The target is a YCII-related domain-containing protein from Sphingomonadales, and the sequence shown may be just one domain of it.

Target sequence: MTATGWKLDPACRELLLDLFPPHWHDMIADHITLAGHAAKDAPLPTETTATVIGHADDGEGLEALVVAIAGSAKRPDGSIFHITWSLDRALGRKAVESNELLTRDGWRPLAVPIEITIIPARF

The starting design is a helical minibinder of 76 residues: SSLIEELLELAEYFDFLDAQARAMRLFEENGVVLSQSEQVAFLREIPRRQREFAAGRGGLAGLSPAERARLWRERQ

Backbone model:
């Protein structure tokens, strides 16, 4: 089983890092997951653009950006598309916790949504 | 411009997302129309200024969010 989704275009990643400097010690800023348990031959997604529409930080070592793809932030399974942005491993935080952060605690909308290029990928 | 610099002072008083939202509202209220690239350029300056304050360069760096919000209201 592999994950499918998107990596961030390098130039867009640098722009986003300028706009959202990592709050926590461990920068991730790597990818957007579409499916975490895909067959290894599952087709890649076809979208090449995303819009960063939100930001979440629980104040306890986990930060994420919310994204919309093809007009929706909602994954097919009902969870929320996002980029785990930074986390604090010394506080025991892990990237998978971003799903619960966004669902349970919500997120803040950006005043200016940011369009970015994304690159379909397997992880 | 003096409007841009006044709006960048928001970075001293508000967190990043609040400062952005307030700045965009004030641009609209003052009839300033920005292209998308101008909006992004302005928005990149907010976290730069906030990092300078975190490094101890601004006079508000040791104040709580509530104290900063109060000082902002007193200026209005």
């Amino acid at each position: 089983m592999t994950a499918t989704g998107w990596k961030l275009d390098p130039a867009c990643r640098e722009l986003l890092l300028d706009l959202f400097p990592p709050h926590w010690h461990d920068m991730i800023a790597d990818h957007i997951t579409l499916a975490g348990h895909a067959a290894k031959d599952a087709p890649l997604p076809t979208e090449t653009t995303a819009t960063v529409i939100g930001h979440a930080d629980d104040g306890e070592g986990l930060e994420a950006l919310v994204v919309a793809i093809a007009g929706s932030a909602k994954r097919p399974d009902g969870s929320i598309f996002h980029i785990t942005w930074s986390l604090d491993r010394a506080l025991g935080r892990k990237a998978v916790e971003s799903n619960e952060l966004l669902t349970r605690d919500g997120w803040r909308p950006l005043a200016v949504p940011i369009e970015i290029t994304i690159i379909p990928a397997r992880f | 411009s003096s409007l841009i610099e006044e709006l960048l002072e928001l970075a001293e008083y508000f967190d990043f997302l609040d400062a952005q939202a307030r700045a965009m509202r004030l641009f609209e209220e003052n009839g300033v129309v920005l292209s998308q690239s101008e909006q992004v350029a302005f928005l990149r300056e907010i976290p730069r200024r906030q990092r300078e304050f975190a490094a101890g360069r601004g006079g508000l760096a040791g104040l709580s969010p509530a104290e900063r919000a109060r000082l902002w209201r007193e200026r209005q």

The site on the target comprises helical Leu15, Asp18 and Leu19, strand residues His55 and Ile114, and loop residues Phe20, Pro21 and Arg108 through Pro113. All structures and binding outcomes here are computed, not measured.

After D15E/A21L, is the binder predicted to bind the target more or less avidly? Far less avidly, it seems. The binder's Asp15, in the loop before helix 2, forms a salt bridge with the target's Arg108, and its Ala21 grazes the target's Ala111. The candidate cannot be placed reliably. A longer acid or a bulkier neighbor for Ala111 could be responsible, but the two are not separated.

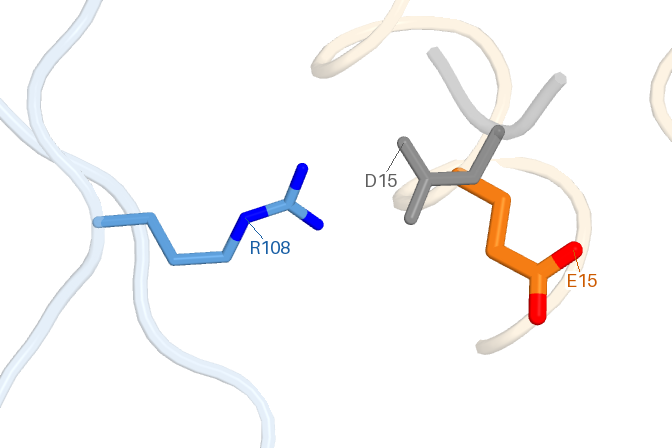
D15E near target Arg108, with the variant laid onto the earlier design's pose, the old side chain gray, the new one orange and target residues blue. Here and below, any dashes link polar atoms that lie close in one sampled model; the discussion ignores those that don't recur across predictions.

Does L17K compromise predicted binding relative to the current lead, still the starting design? Yes, severely. The binder's Leu17, in helix 2, rests against the target's His55 and Arg108. With lysine, no dependable binding position emerges, perhaps because a positive charge replaces a nonpolar contact beside an arginine.

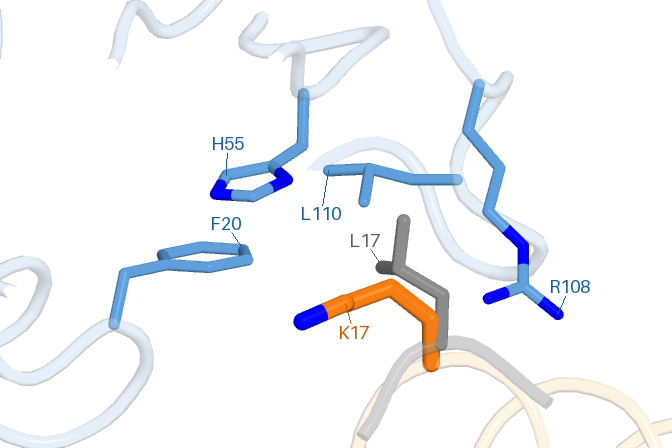
L17K with target Phe20, His55, Arg108 and Leu110.

I need a binder at least as good as the current lead. Is R44G predicted to clear that bar? No, it falls short. The binder's Arg44, in helix 3, lies against the target's Leu15, Asp18 and Leu19 and forms a salt bridge with Asp18. Glycine only brushes Leu19, and may also loosen the helix. New contacts from binder Phe16 to target His55 and binder Val40 to target Leu19 do not appear to compensate.

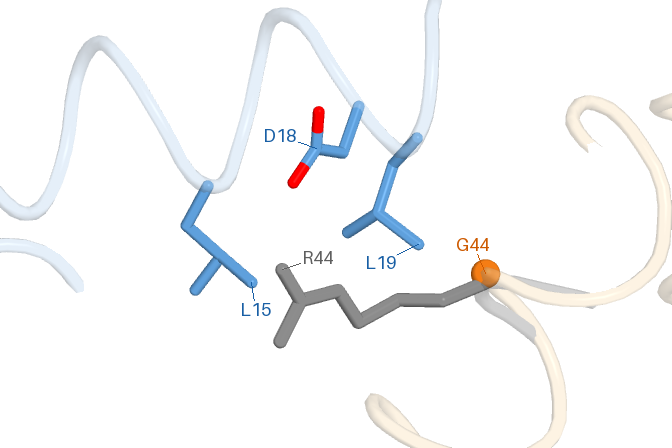
R44G with target Leu15, Asp18 and Leu19.

With Q20F, is modelled binding more or less avid? Less avid, it seems. The binder's Gln20, in helix 2, lightly touches the target's Ala111, and the phenylalanine candidate has no trustworthy placement. A rigid ring unable to make glutamine's hydrogen bonds may suit this loop poorly.

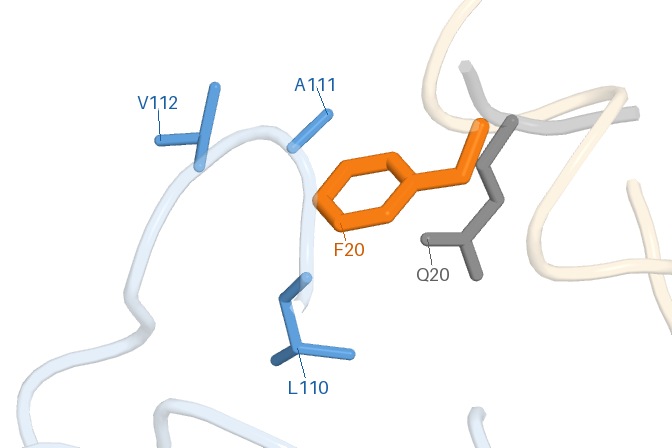
Q20F with target Leu110, Ala111 and Val112.

Is R44H expected to compromise binding relative to the current lead? Yes, by a wide margin. Arginine at binder position 44 reaches the target's Leu15, Asp18 and Leu19, whereas histidine leaves the binder's placement uncertain. Its short, stiff ring may fit awkwardly against the target helix.

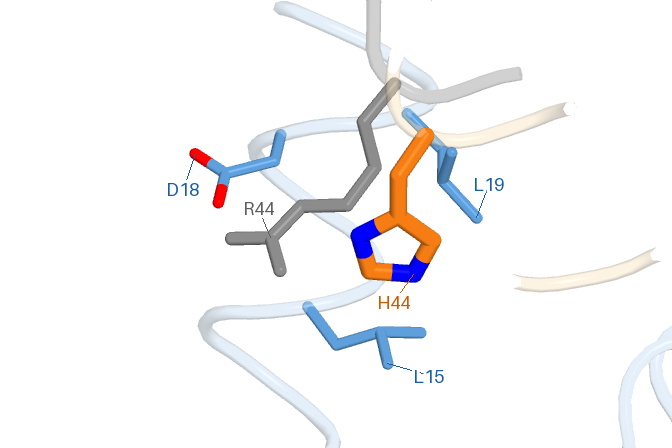
R44H with target Leu15, Asp18 and Leu19.

Does R44A meet my requirement of equalling or beating the current lead? Yes, it is predicted to roughly match it, though it is not adopted. Alanine gives up the salt bridge and leucine contacts but still meets the target's Asp18, while binder Val40 settles against target Leu19. The bridge therefore seems dispensable. Alanine may be tolerated because it favors a helix, unlike glycine, and is compact, unlike histidine.

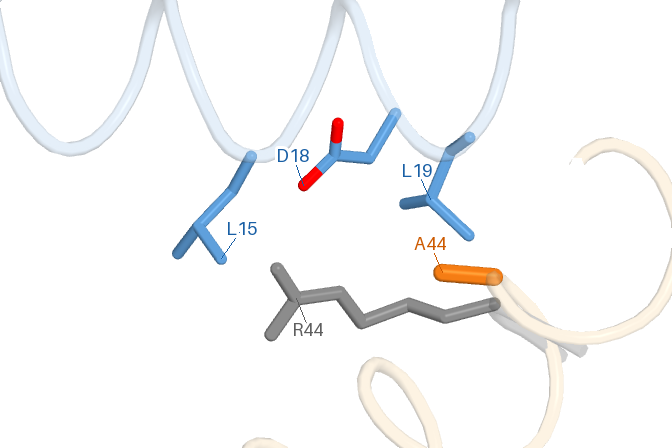
R44A with target Leu15, Asp18 and Leu19.

After Q39K, should the binder hold the target more or less avidly? More avidly, the prediction suggests, and this candidate becomes the current lead. The binder's Gln39, in helix 3, only skims the target's Val112, while lysine nestles against it. The gain plausibly comes from lysine's long hydrocarbon stem, as no salt bridge appears.

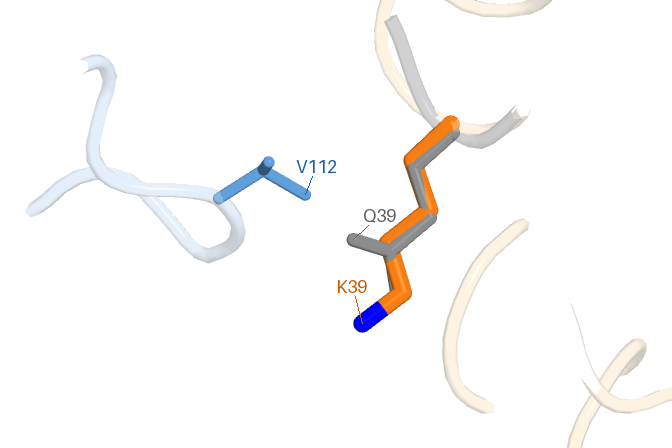
Q39K with target Val112.

Does D15Q compromise predicted binding relative to this lead? Yes, heavily. The binder's Asp15 pairs with the target's Arg108, but neutral glutamine makes no lasting contact. Binder Gln20 also loses its contact with target Ala111 and its hydrogen bonds to the backbone of Ala111 and Val112, although binder Phe16 gains target Leu19. The charge pair may help align helix 2 along the target loop.

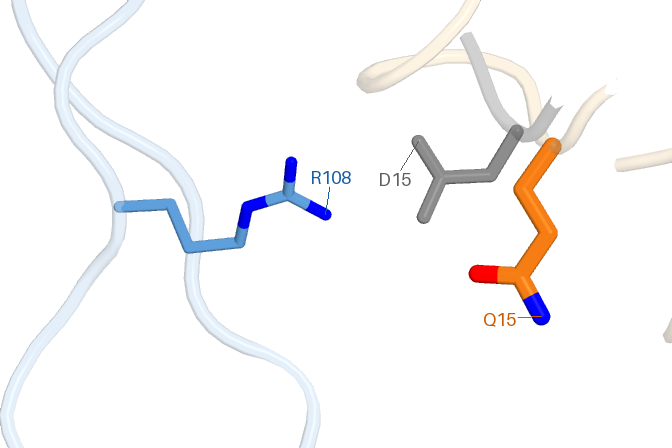
D15Q with target Arg108.

I want nothing weaker than the current lead. Does P47V qualify? Yes, it is predicted to surpass it, and it is carried forward alongside Q39K. Proline and valine at this helix 3 position both sit against the target's Leu19 and Pro21. Elsewhere, binder Leu17 gains target Leu110, while binder Arg44 leaves target Leu15 and Leu19. Valine restores the backbone hydrogen bond donor that proline lacks, which may let the helix seat better.

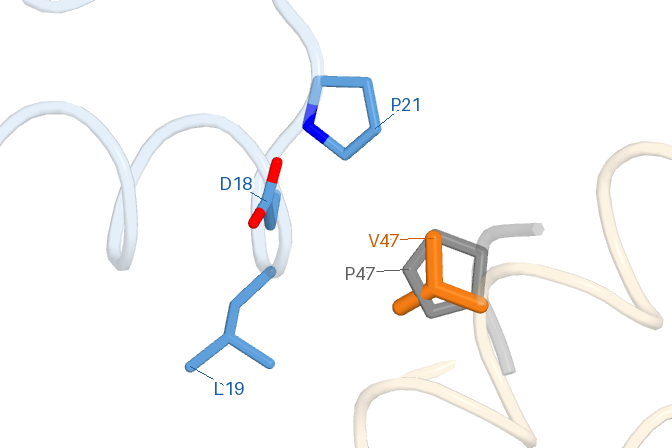
P47V with target Asp18, Leu19 and Pro21.

After F16I/M24S, is the computed binding more or less avid? Much less avid. In helix 2, the binder's Phe16 lies against the target's Phe20, and its Met24 against the target's Val112. Isoleucine merely grazes target Leu19, and serine only brushes Ala111 and Val112. Binder Leu17 and Gln20 also lose target Leu110 and Ala111, respectively. Both changes shrink nonpolar side chains, a likely cost that cannot be assigned to either alone.

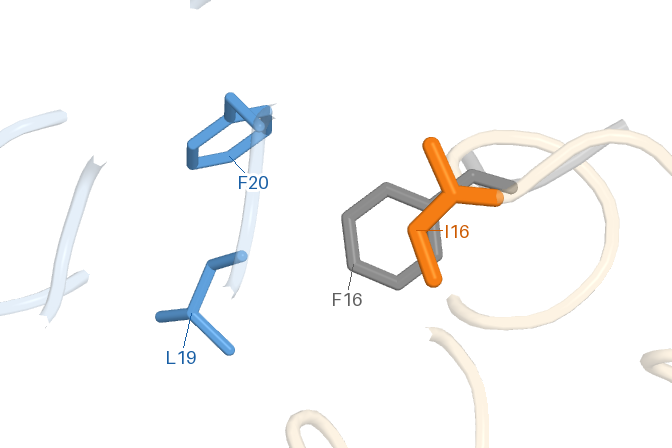
F16I with target Leu19 and Phe20.

Is R22E/G62N predicted to compromise binding relative to the current lead? No, it is an improvement, and both changes join the lead. Neither binder position 22, in helix 2, nor position 62, in a loop, touches the target steadily before or after. Contacts do not explain the gain, and neither change can be credited alone.

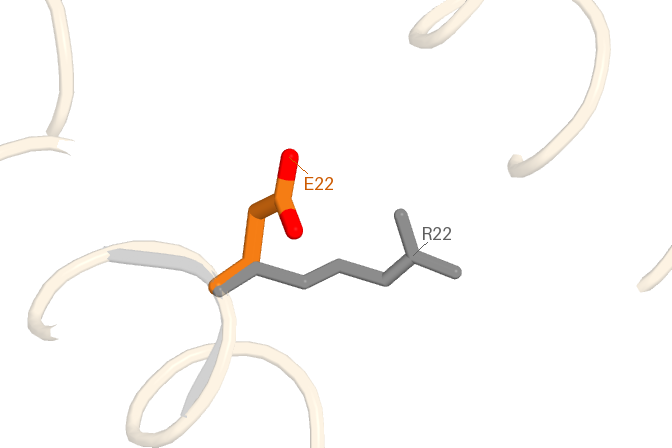
R22E, with no target residue close enough to be drawn.

My bar is again the current lead. Is V40I expected to clear it? Yes, it about matches it, and the lead keeps valine. Either residue at this helix 3 position makes only glancing contact with the target's Leu15, Leu19 and Ile114, so the extra carbon apparently adds little.

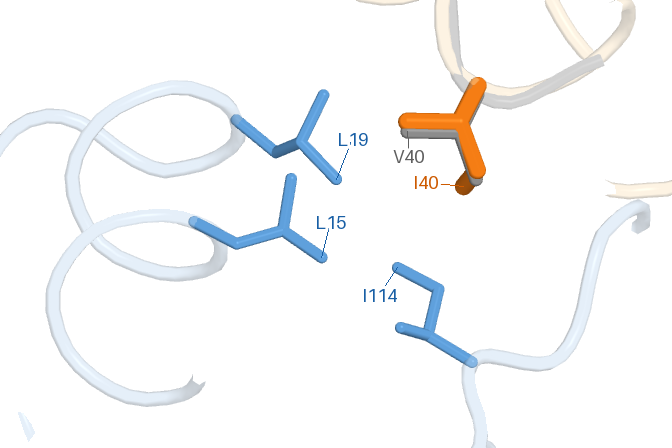
V40I with target Leu15, Leu19 and Ile114.

With D15Q made in the present lead, is predicted binding more or less avid? Less avid, it seems. Glutamine again gives up the salt bridge to the target's Arg108 and finds no stable partner. Binder Phe16 loses target Leu19, and binder Leu17 loses target Leu110. Setbacks in two backgrounds suggest that the aspartate supports nearby packing too.

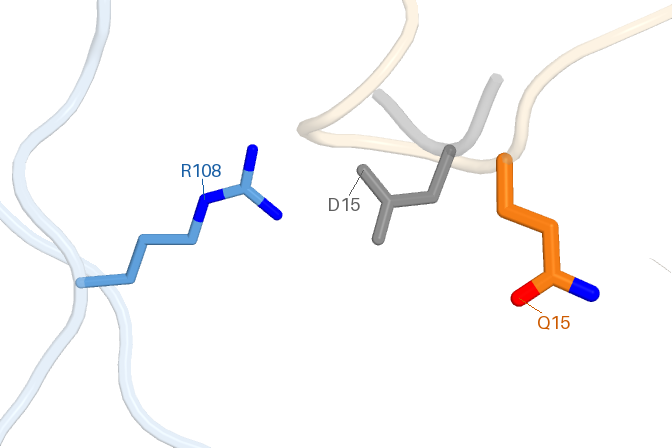
D15Q in the updated binder, with target Arg108.

Does Q36F compromise modelled binding relative to the current lead? No, it roughly matches it, and is not kept. The binder's Gln36, in helix 3, hydrogen bonds to the backbone of the target's Pro113, whereas phenylalanine leans on the target's Ile114. A polar contact seems to be traded for a nonpolar one of similar worth.

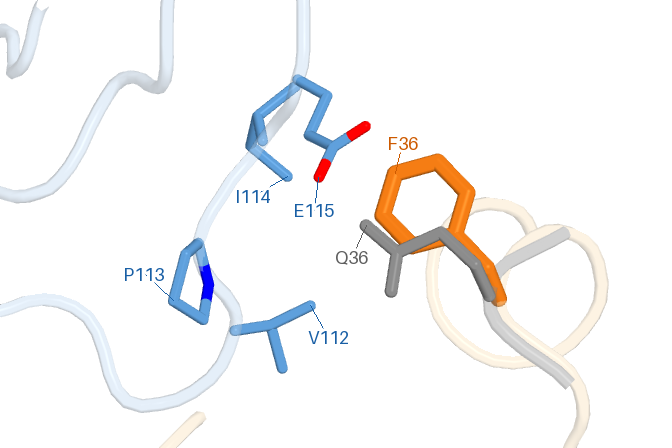
Q36F with target Val112, Pro113, Ile114 and Glu115.

I need at least the current lead's binding. Is M24K predicted to deliver it? No, it falls short. The binder's Met24 covers the target's Val112, while lysine shifts to Ala111, touching it and hydrogen bonding to its backbone. Binder Leu17 also loses target His55. The new bond apparently cannot repay the lost nonpolar contact.

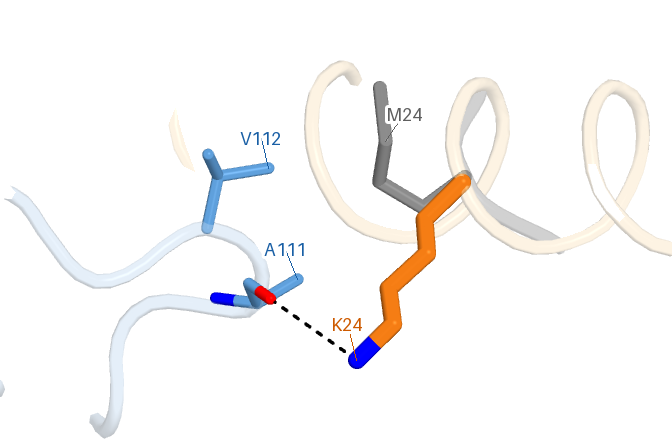
M24K with target Ala111 and Val112.

After L17S, is the binder expected to bind more or less avidly? Far less avidly. The binder's Leu17 fits against the target's His55, Arg108 and Leu110, but serine retains only Arg108, and binder Phe16 loses target Leu19. Together with the lysine result, this suggests the position needs a sizeable, uncharged, nonpolar side chain.

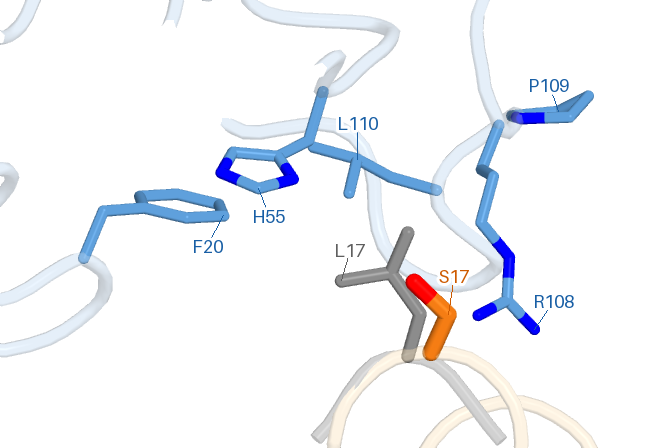
L17S with target Phe20, His55, Arg108, Pro109 and Leu110.

The best design overall carries R22E/Q39K/P47V/G62N. It is predicted to bind far better than the start, with a confidently modelled interface.

Final sequence: SSLIEELLELAEYFDFLDAQAEAMRLFEENGVVLSQSEKVAFLREIVRRQREFAAGRGGLANLSPAERARLWRERQ

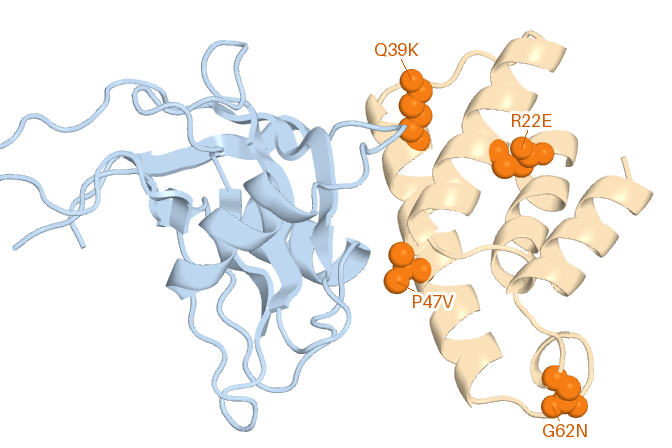
The whole final complex, with the target pale blue, the binder pale orange and side chains that differ from the start as orange spheres.

What does this target want from a binder? Around its Arg108, the predictions favor aspartate at binder position 15 and leucine at 17, which also reaches target His55 and Leu110. The binder's Asp18 forms another salt bridge to Arg108, and its Phe16 meets target Leu19 and Phe20, though neither is tested alone. The target's Val112 is best served by hydrocarbon from binder Met24, Lys39 and the untested Leu43, with binder Gln20 hydrogen bonding to the loop backbone. Against target Leu19 and Pro21, valine is favored over proline at binder position 47.

The predictions allow some freedom in the binder: glutamine or phenylalanine at 36, valine or isoleucine at 40, and arginine or alanine at 44. They argue against removing the charge at 15, placing lysine or serine at 17, phenylalanine at 20 or lysine at 24, and putting glycine or histidine at 44.